# Editing a minibinder against DnrN

The target is the iron-sulfur cluster repair protein DnrN from Neisseriaceae.

Target sequence, possibly a single domain: MIDHELWQNASDSDIIDHILPRYHDTHRRQLDELIPLAEKVAGVHAGKFPAEMVPLLHTIQGELLSHMMKEERILFPMLKQGAGRAAAMPVRMMMHEHTEHDAAIERLLEITDNLQAPADACRSWQQLYSLAQELVDDLRDHIDLEDNILFARVLA

Starting binder sequence: QELSEGELEELLEEEDEQLKDMIESGKALLKFFKQLAEIYPEYKKEVEELIDFLEKEYAKSKKERDFEAIYNRVKKTFDKLVAIIEENEKRKQ

The two are predicted to dock like this:
Amino acid sequence: MIDHELWQNASDSDIIDHILPRYHDTHRRQLDELIPLAEKVAGVHAGKFPAEMVPLLHTIQGELLSHMMKEERILFPMLKQGAGRAAAMPVRMMMHEHTEHDAAIERLLEITDNLQAPADACRSWQQLYSLAQELVDDLRDHIDLEDNILFARVLA
Amino acid sequence: QELSEGELEELLEEEDEQLKDMIESGKALLKFFKQLAEIYPEYKKEVEELIDFLEKEYAKSKKERDFEAIYNRVKKTFDKLVAIIEENEKRKQ
Repeated sequence: MIDHELWQNASDSDIIDHILPRYHDTHRRQLDELIPLAEKVAGVHAGKFPAEMVPLLHTIQGELLSHMMKEERILFPMLKQGAGRAAAMPVRMMMHEHTEHDAAIERLLEITDNLQAPADACRSWQQLYSLAQELVDDLRDHIDLEDNILFARVLA
Repeated sequence: QELSEGELEELLEEEDEQLKDMIESGKALLKFFKQLAEIYPEYKKEVEELIDFLEKEYAKSKKERDFEAIYNRVKKTFDKLVAIIEENEKRKQ
């Protein structure tokens, strides 16, 4: 959960320097771990494991990596240089992409019964859903910090 | 045929707010990409093509302006710039 009071008082540069390791690097590692584990669990439990999870994780990864690259290589450097309201439309585009990420999270929760594994799920299945819950929680916090604090300043 | 003073004031306030938002979005967007082209000259060609497109679109009246086309063209340019940046990073080591 984001501490709004802390980050409301932080500079754009401090917020960005936190986002990059805490969320962008973390999401890369989370998806690199999740996808092979999901493929393993899906293969072992064909017919029981939700078949849509693996392709959904691949879609999330591709869309999130592209999104983060736009922020890392273009938007965040411009914000650090004081682009201000000049960044309003790029910011609105990133916020729109965040709504697509929110929708993907909701789909993930829907197909996995809110990441609740069956009572007799194997250890790998339980680990997969635990790691997926971490990604969901982190991505929601990431979007909250960007939309409601960092990007809100650009649109004000 | 003239609007009442109250009706005119309402139209100007709503039109003024929409005009402000349109001008801020368009003006701000052009400024952003002009700054990007100045800072990163290796992207200048791609960014100037976008700037030309945006200047033409924002010269149109609000009714004629295709905001979906603007959004899609900016997105396409962002995706293209990321590809160019990645290739340039590989060459620089």

All structures and binding outcomes here are computed predictions, with no experimental measurements behind them.

## Design 1: K75Y

Binder K75, in helix 4, rests against target M93, but its positive charge lies close to that of target K70. What happens with an uncharged tyrosine here?

Result: The design is about as likely to bind as before, by the model. Y75 keeps the M93 contact and hydrogen bonds to target E97, while binder V74 reaches target M89. These contacts look favorable and do not explain the lack of gain. The starting design remains the best design so far.

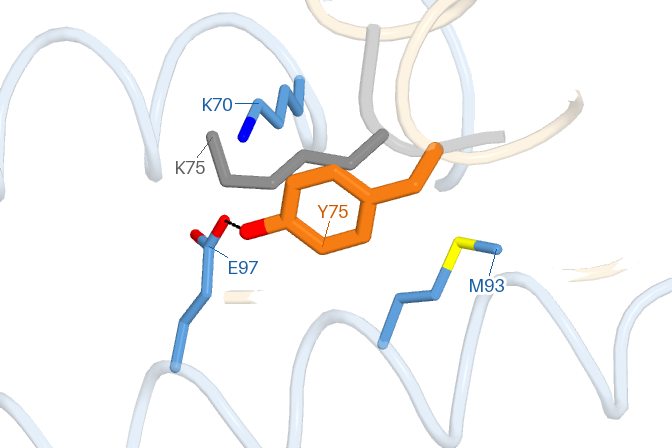
K75Y, with the old side chain in gray, the new one in orange, and target K70, M93 and E97 in blue. Only one of the repeated predictions is pictured each time, with dashes for its possible hydrogen bonds; some don't hold up in repeat predictions, and the text doesn't count them.

## Design 2: E24L/L81T/E89K

Binder E24, in helix 1, grazes target R85. In helix 4, binder L81 sits against target I74 and binder E89 just reaches target R73. How does the design fare with leucine, threonine and lysine in their places?

Result: It is expected to be a much weaker binder and is set aside. No reliable pose emerges. Threonine may cover I74 poorly, and lysine may repel R73, but their effects cannot be separated.

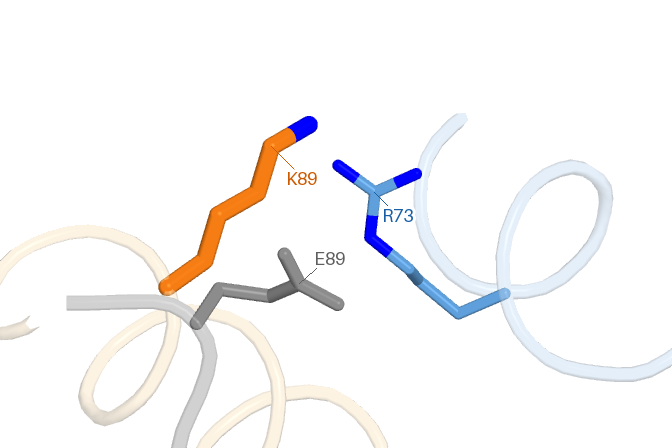
E89K beside target R73.

## Design 3: L29V/K75Y/V82K

Binder L29, in helix 1, touches target M89 and P90, and binder V82, in helix 4, touches target M69 and K70. What if the first shrinks and the second becomes lysine, along with K75Y beside target M93?

Result: Binding becomes far less likely, by the model, and the binder's placement is uncertain. K75Y is neutral alone, so suspicion falls on lost packing at position 29 or the new positive charge near K70. The edits are dropped.

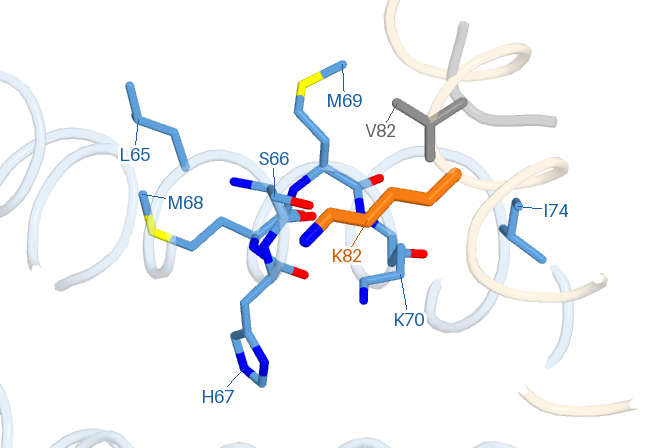
V82K laid onto the earlier pose, near target M69, K70 and I74.

## Design 4: E24L

Binder E24 makes only glancing contact with target R85. Does exchanging its acidic side chain for leucine matter on its own?

Result: The design is expected to be a weaker binder and is not kept. L24 finds no lasting partner on the target. In this setting, the edit may give up a loose attraction to R85 without adding any packing.

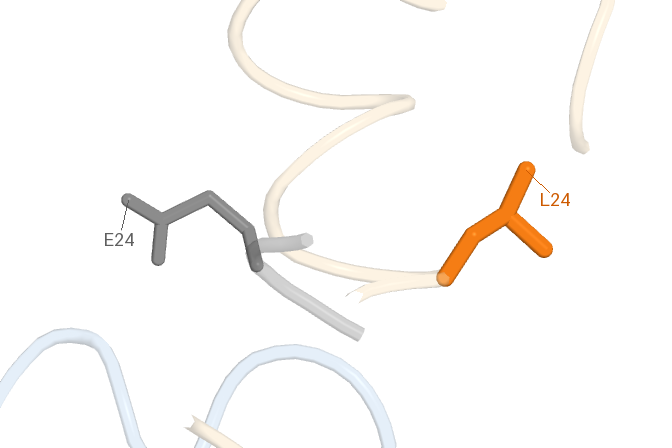
E24L with the old binder laid onto the new pose and no target residue close enough to draw.

## Design 5: I85T

Binder I85, in helix 4, lies against target R73. How does the smaller, polar threonine compare?

Result: By the model, this design is less likely to bind, so isoleucine stays. T85 still touches R73, but probably covers the nonpolar stretch of the arginine side chain less well.

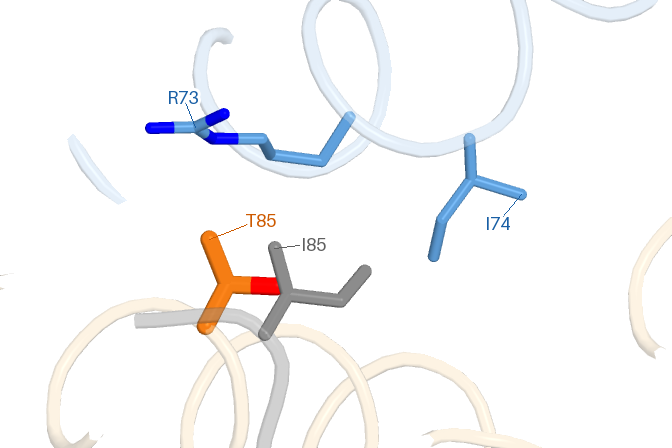
I85T beside target R73 and I74.

## Design 6: K31V/D79S/L81T

Binder K31, in helix 1, touches target A86. In helix 4, binder D79 forms a salt bridge with target K70, and binder L81 meets target I74. What comes of shortening all three?

Result: A much weaker binder is expected, with no dependable pose, and the edits are discarded. Serine cannot form the salt bridge, and threonine offers I74 less nonpolar surface. L81T also appears in design 2, which makes it a suspect without isolating it.

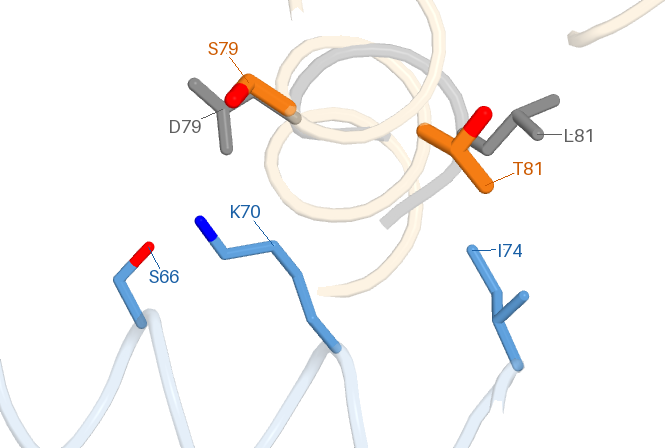
D79S/L81T with target S66, K70 and I74.

## Design 7: F32V/V74I/V82R

Binder F32, in helix 1, nestles among target I74, M78, A86, A87 and P90. In helix 4, binder V74 touches target M93, and binder V82 touches target M69 and K70. What if the ring gives way to valine while both existing valines grow?

Result: The design is far less likely to bind, by the model, and is not kept. Its pose is unresolved. Removing the ring could leave a hollow, and arginine, like the lysine in design 3, could repel K70.

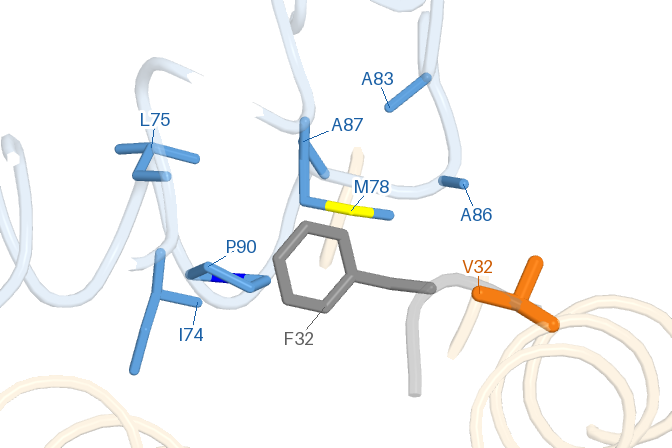
F32V laid onto the earlier pose, among target I74, M78, A86, A87 and P90.

## Design 8: E24D/F78R/D79P

Binder F78, in helix 4, fits among target K70, I74, P90 and M93, and its neighbor D79 pairs with that same lysine. How do arginine and proline do here, with binder E24 shortened near target R85?

Result: This is expected to be a far weaker binder, and it cannot be placed with confidence. Arginine would put a charge into a largely nonpolar site, while proline removes the salt bridge and may distort the helix. None of the edits carries forward.

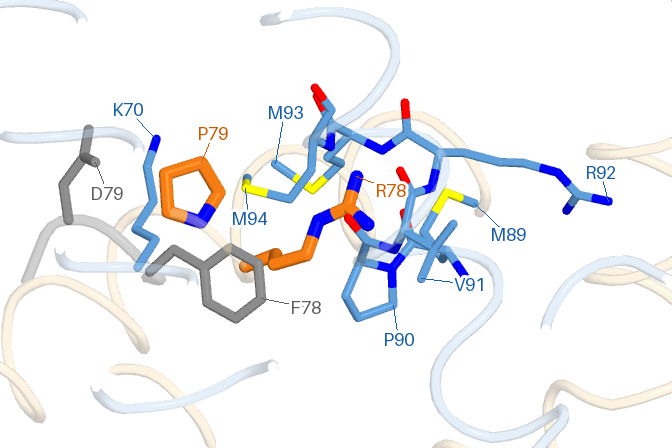
F78R/D79P laid onto the earlier pose, near target K70, P90, M93 and M94.

## Design 9: F78V

The ring of binder F78 spans target K70, I74, P90 and M93. What is the effect of valine, which is also nonpolar but smaller?

Result: The model makes binding much less likely, and phenylalanine stays. There is no trustworthy pose, but this lone edit shows that being nonpolar is not enough here. The ring's bulk probably fills the space between the target helices.

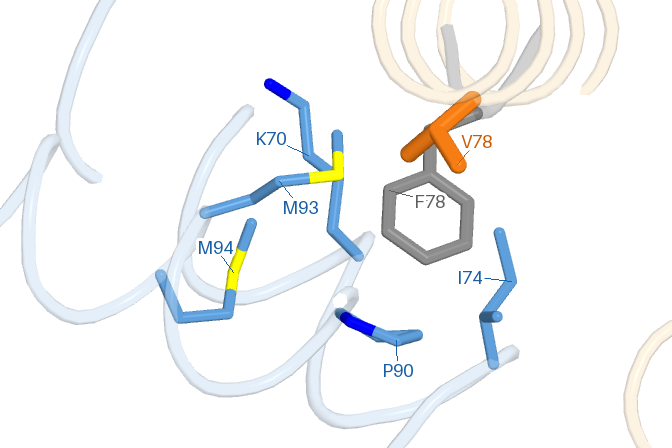
F78V among target K70, I74, P90, M93 and M94.

## Design 10: A28L/L36Y/Y71E

Binder A28, in helix 1, faces target A86. Binder L36, in helix 2, touches target I74 and M78, and binder Y71, in helix 4, touches target M93. What follows from enlarging the first two and making the third acidic?

Result: The design is expected to bind far more weakly and is dropped, with no settled pose. Leucine may crowd A86, and glutamate is a poor partner for methionine, though no single edit can be blamed.

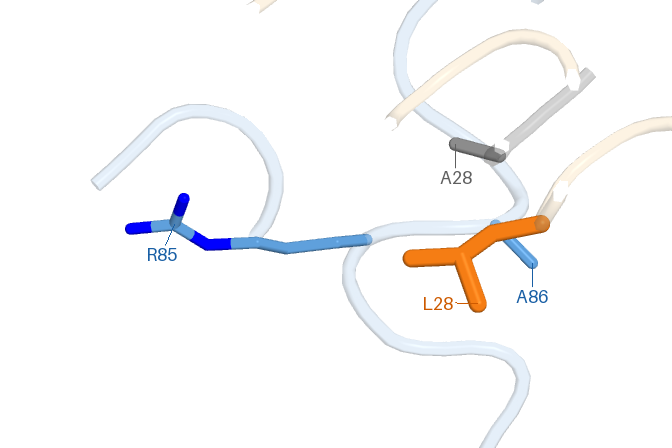
A28L laid onto the earlier pose, beside target R85 and A86.

## Design 11: F32L/I39H/F78V

Binder F32 and F78 both contact target I74 and P90, while binder I39, in helix 2, skims target M78 and Q81. What if both rings become aliphatic side chains and I39 becomes histidine?

Result: By the model, the design is much less likely to bind, and no clear pose appears. F78V causes a large loss alone, so little can be learned about its companions. All three are discarded.

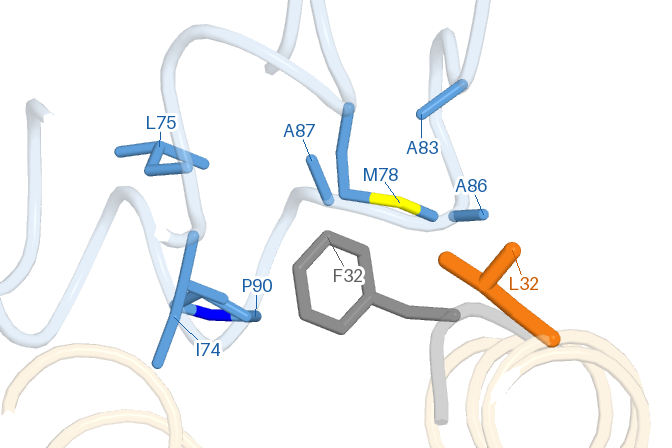
F32L laid onto the earlier pose, among target I74, M78, A86, A87 and P90.

## Design 12: D21M/L81I/I85L

Binder D21, in helix 1, forms a salt bridge with target R92. Binder L81 and I85 touch target I74 and R73, respectively. How does methionine at 21 fare alongside a swap of those two isomers?

Result: A far weaker binder is expected, and its pose is uncertain. Losing the salt bridge is a plausible cause, although altered branching could also spoil the fit of helix 4. The starting design is still the best design so far.

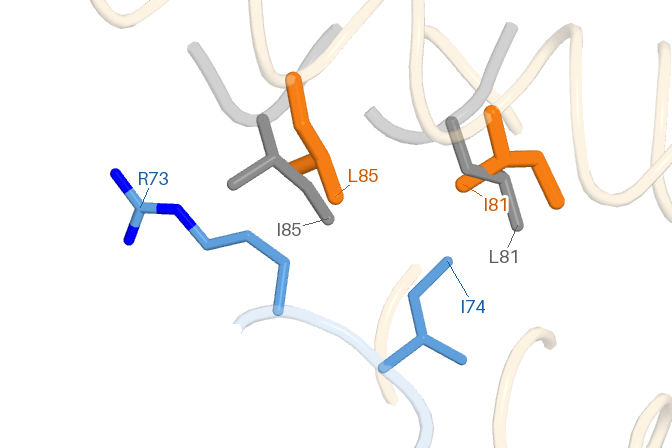
L81I/I85L beside target R73 and I74.

## Design 13: E24L/Y71W/K75Y

Binder Y71 and K75 lie a helical turn apart, both against target M93, and binder E24 grazes target R85. What does tryptophan at 71 do in combination with E24L and K75Y?

Result: The design is far more likely to bind, by the model, and becomes the best design so far. W71 spreads across target M89, R92 and M93, while Y75 touches M93 and hydrogen bonds to target E97. L24 has no steady contact. Binder M22 now meets target A88, and binder I23 and V74 meet target M89.

Since E24L alone hurts and K75Y alone is neutral, the broad tryptophan ring is the likeliest contributor. It is never tested alone, however, and the edits may work together.

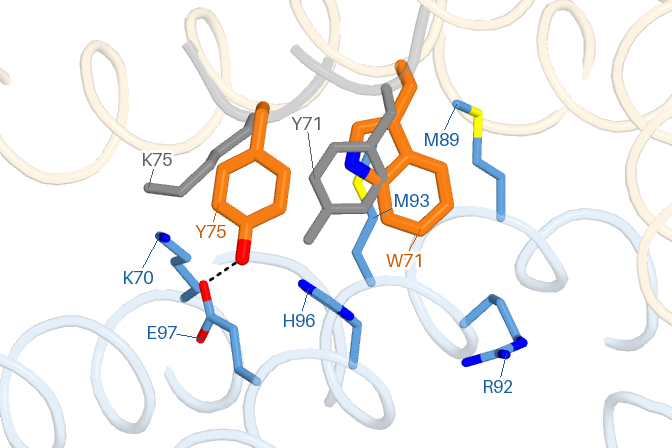
Y71W/K75Y with target K70, M89, R92, M93 and E97.

## Design 14: L36Y

Binder L36, in helix 2, rests on target I74 and M78. What changes with tyrosine, a longer side chain with a polar tip?

Result: It is expected to be a stronger binder and takes over as the best design so far. Y36 lies against target R73 and I74 and hydrogen bonds to the R73 backbone. The pose shifts: binder D21 gains a salt bridge with target R85, binder S25 bonds to the backbone of target A86, and binder M22 moves from target A88 to M89. Binder I23 and F32 lose target M89 and A86, respectively.

The new polar contacts may account for the gain. L36Y is also part of design 10, so an unfavorable combination can contain an edit that is useful in another setting.

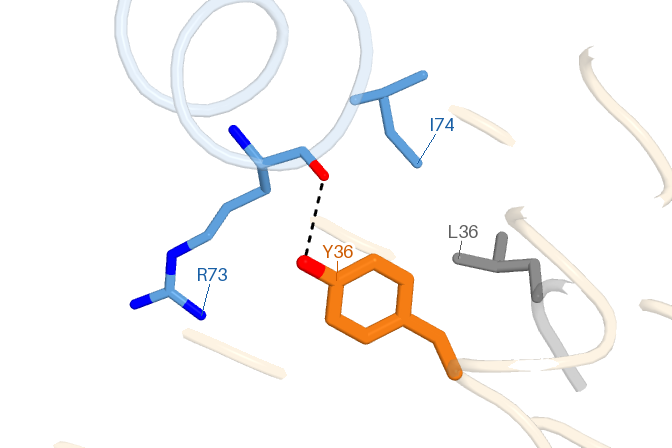
L36Y beside target R73 and I74, with the old binder laid onto the new pose.

## Design 15: F32V/F33M/L81M

Binder F32 now touches target I74, P77 and M78. Binder F33, in the adjoining loop, and binder L81 also meet I74. What happens with valine at 32 and flexible methionines at the other two?

Result: Binding is much less likely, by the model, and the edits are dropped. V32 retains only I74, M81 also keeps it, and M33 loses steady contact. Binder Y36 stops packing against target R73, and binder W71 trades target R92 for P90. Removing two adjacent rings probably loosens the surrounding fit.

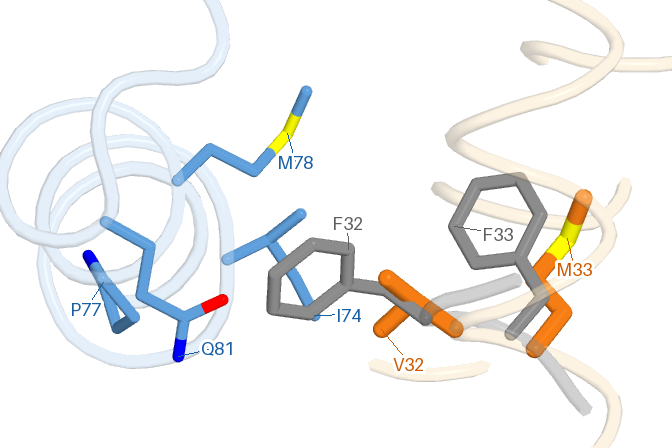
F32V/F33M with target I74, P77, M78 and Q81.

## Design 16: E17W/S25N/V74E

In helix 1, binder E17 forms a salt bridge with target R85, and binder S25 hydrogen bonds to the target backbone at A86, A88 and M89. Binder V74 touches target M89 and M93. How do tryptophan, asparagine and glutamate compare?

Result: The design is expected to be a much weaker binder and is set aside. W17 has no stable partner, N25 trades the backbone bonds for a hydrogen bond to R85 and contact with A88, and E74 hardly reaches the methionines. The lost polar contacts and the charge beside a nonpolar patch could each contribute.

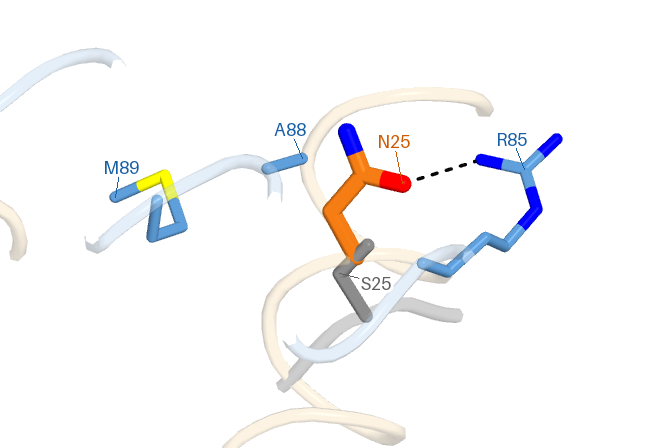
S25N near target R85, A88 and M89, with the old binder laid onto the new pose.

## Design 17: A59K/V74A/D79N

Binder A59, in helix 3, has no steady target contact, and binder V74 touches target M89 and M93. Binder D79 pairs with target K70 but also lies near the negative charge of target E97. What comes of lysine at 59, a smaller residue at 74 and a neutral amide at 79?

Result: By the model, this design is more likely to bind, and all three edits carry forward. N79 hydrogen bonds to K70, A74 only brushes the methionines, and K59 finds no target partner. Binder F32 moves from target I74 toward Q81 and A83, and binder F33 gains target P77. Asparagine may relieve repulsion from E97 while still holding K70, but its share of the gain is unknown.

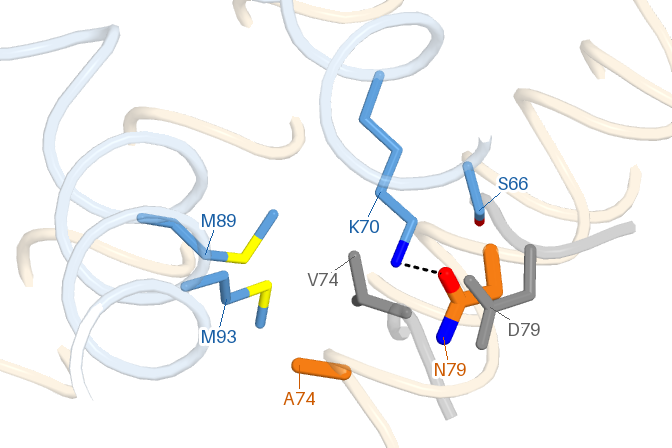
V74A/D79N with target S66, K70, M89 and M93.

## Design 18: L24E/F32L/E68F

Binder L24 now lies against target R85 and A86, and binder F32 against target Q81 and A83. Binder E68, in helix 4, has no lasting target contact. What if 24 returns to glutamate, 32 becomes leucine and 68 becomes phenylalanine?

Result: A far weaker binder is expected, so the edits are not kept. Neither E24 nor F68 holds on to the target, and L32 settles on target I74 and M78. Binder D21 loses its salt bridge to target R92, and binder Q18 loses that partner too. Helix 1 may be seated less well, though the responsible edit is unclear.

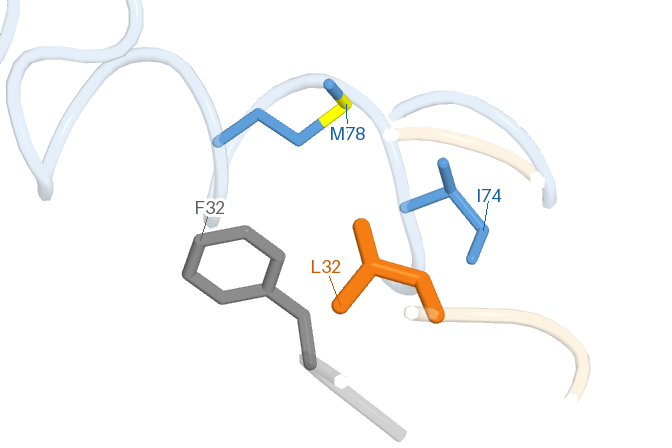
F32L beside target I74 and M78, with the old binder laid onto the new pose.

## The final design: E24L/L36Y/A59K/Y71W/V74A/K75Y/D79N

Design 17 is the best overall. It is expected to be a far stronger binder than the starting design, and its interface is predicted with confidence.

Final binder sequence: QELSEGELEELLEEEDEQLKDMILSGKALLKFFKQYAEIYPEYKKEVEELIDFLEKEYKKSKKERDFEAIWNRAYKTFNKLVAIIEENEKRKQ

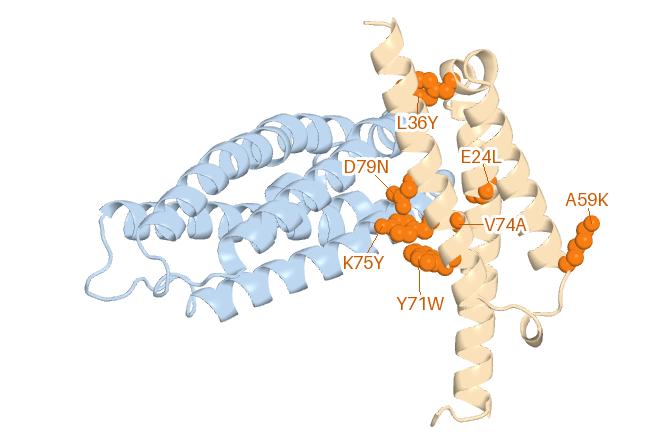
The final complex, with the target in pale blue, the binder in pale orange and the side chains that differ from the start as orange spheres.

## What this target wants from a binder

The predictions favor large aromatic side chains over the nonpolar surface formed by target I74, M78, M89, P90 and M93. Binder F78 is the clearest case, since valine cannot replace it. Binder W71 and Y75 cover target M93 and reach R92 and E97, while binder F32 and F33 cover the region from target I74 to A83. Tyrosine is also favored at binder position 36, although it is not among the final design's steady contacts.

Around this core, the predictions favor well-matched polar groups: binder D21 for target R85 and R92, a small S25 for the target backbone, and a neutral N79 for target K70. Binder V82 and I85 supply nonpolar packing against target M69, K70 and R73, with isoleucine preferred over threonine at 85.

The predictions argue most directly against shrinking binder F78. Combined edits also suggest avoiding the loss of the ring at binder position 32, positive charge at 78 or 82, acidic residues at 71 or 74, threonine at 81, and proline within helix 4.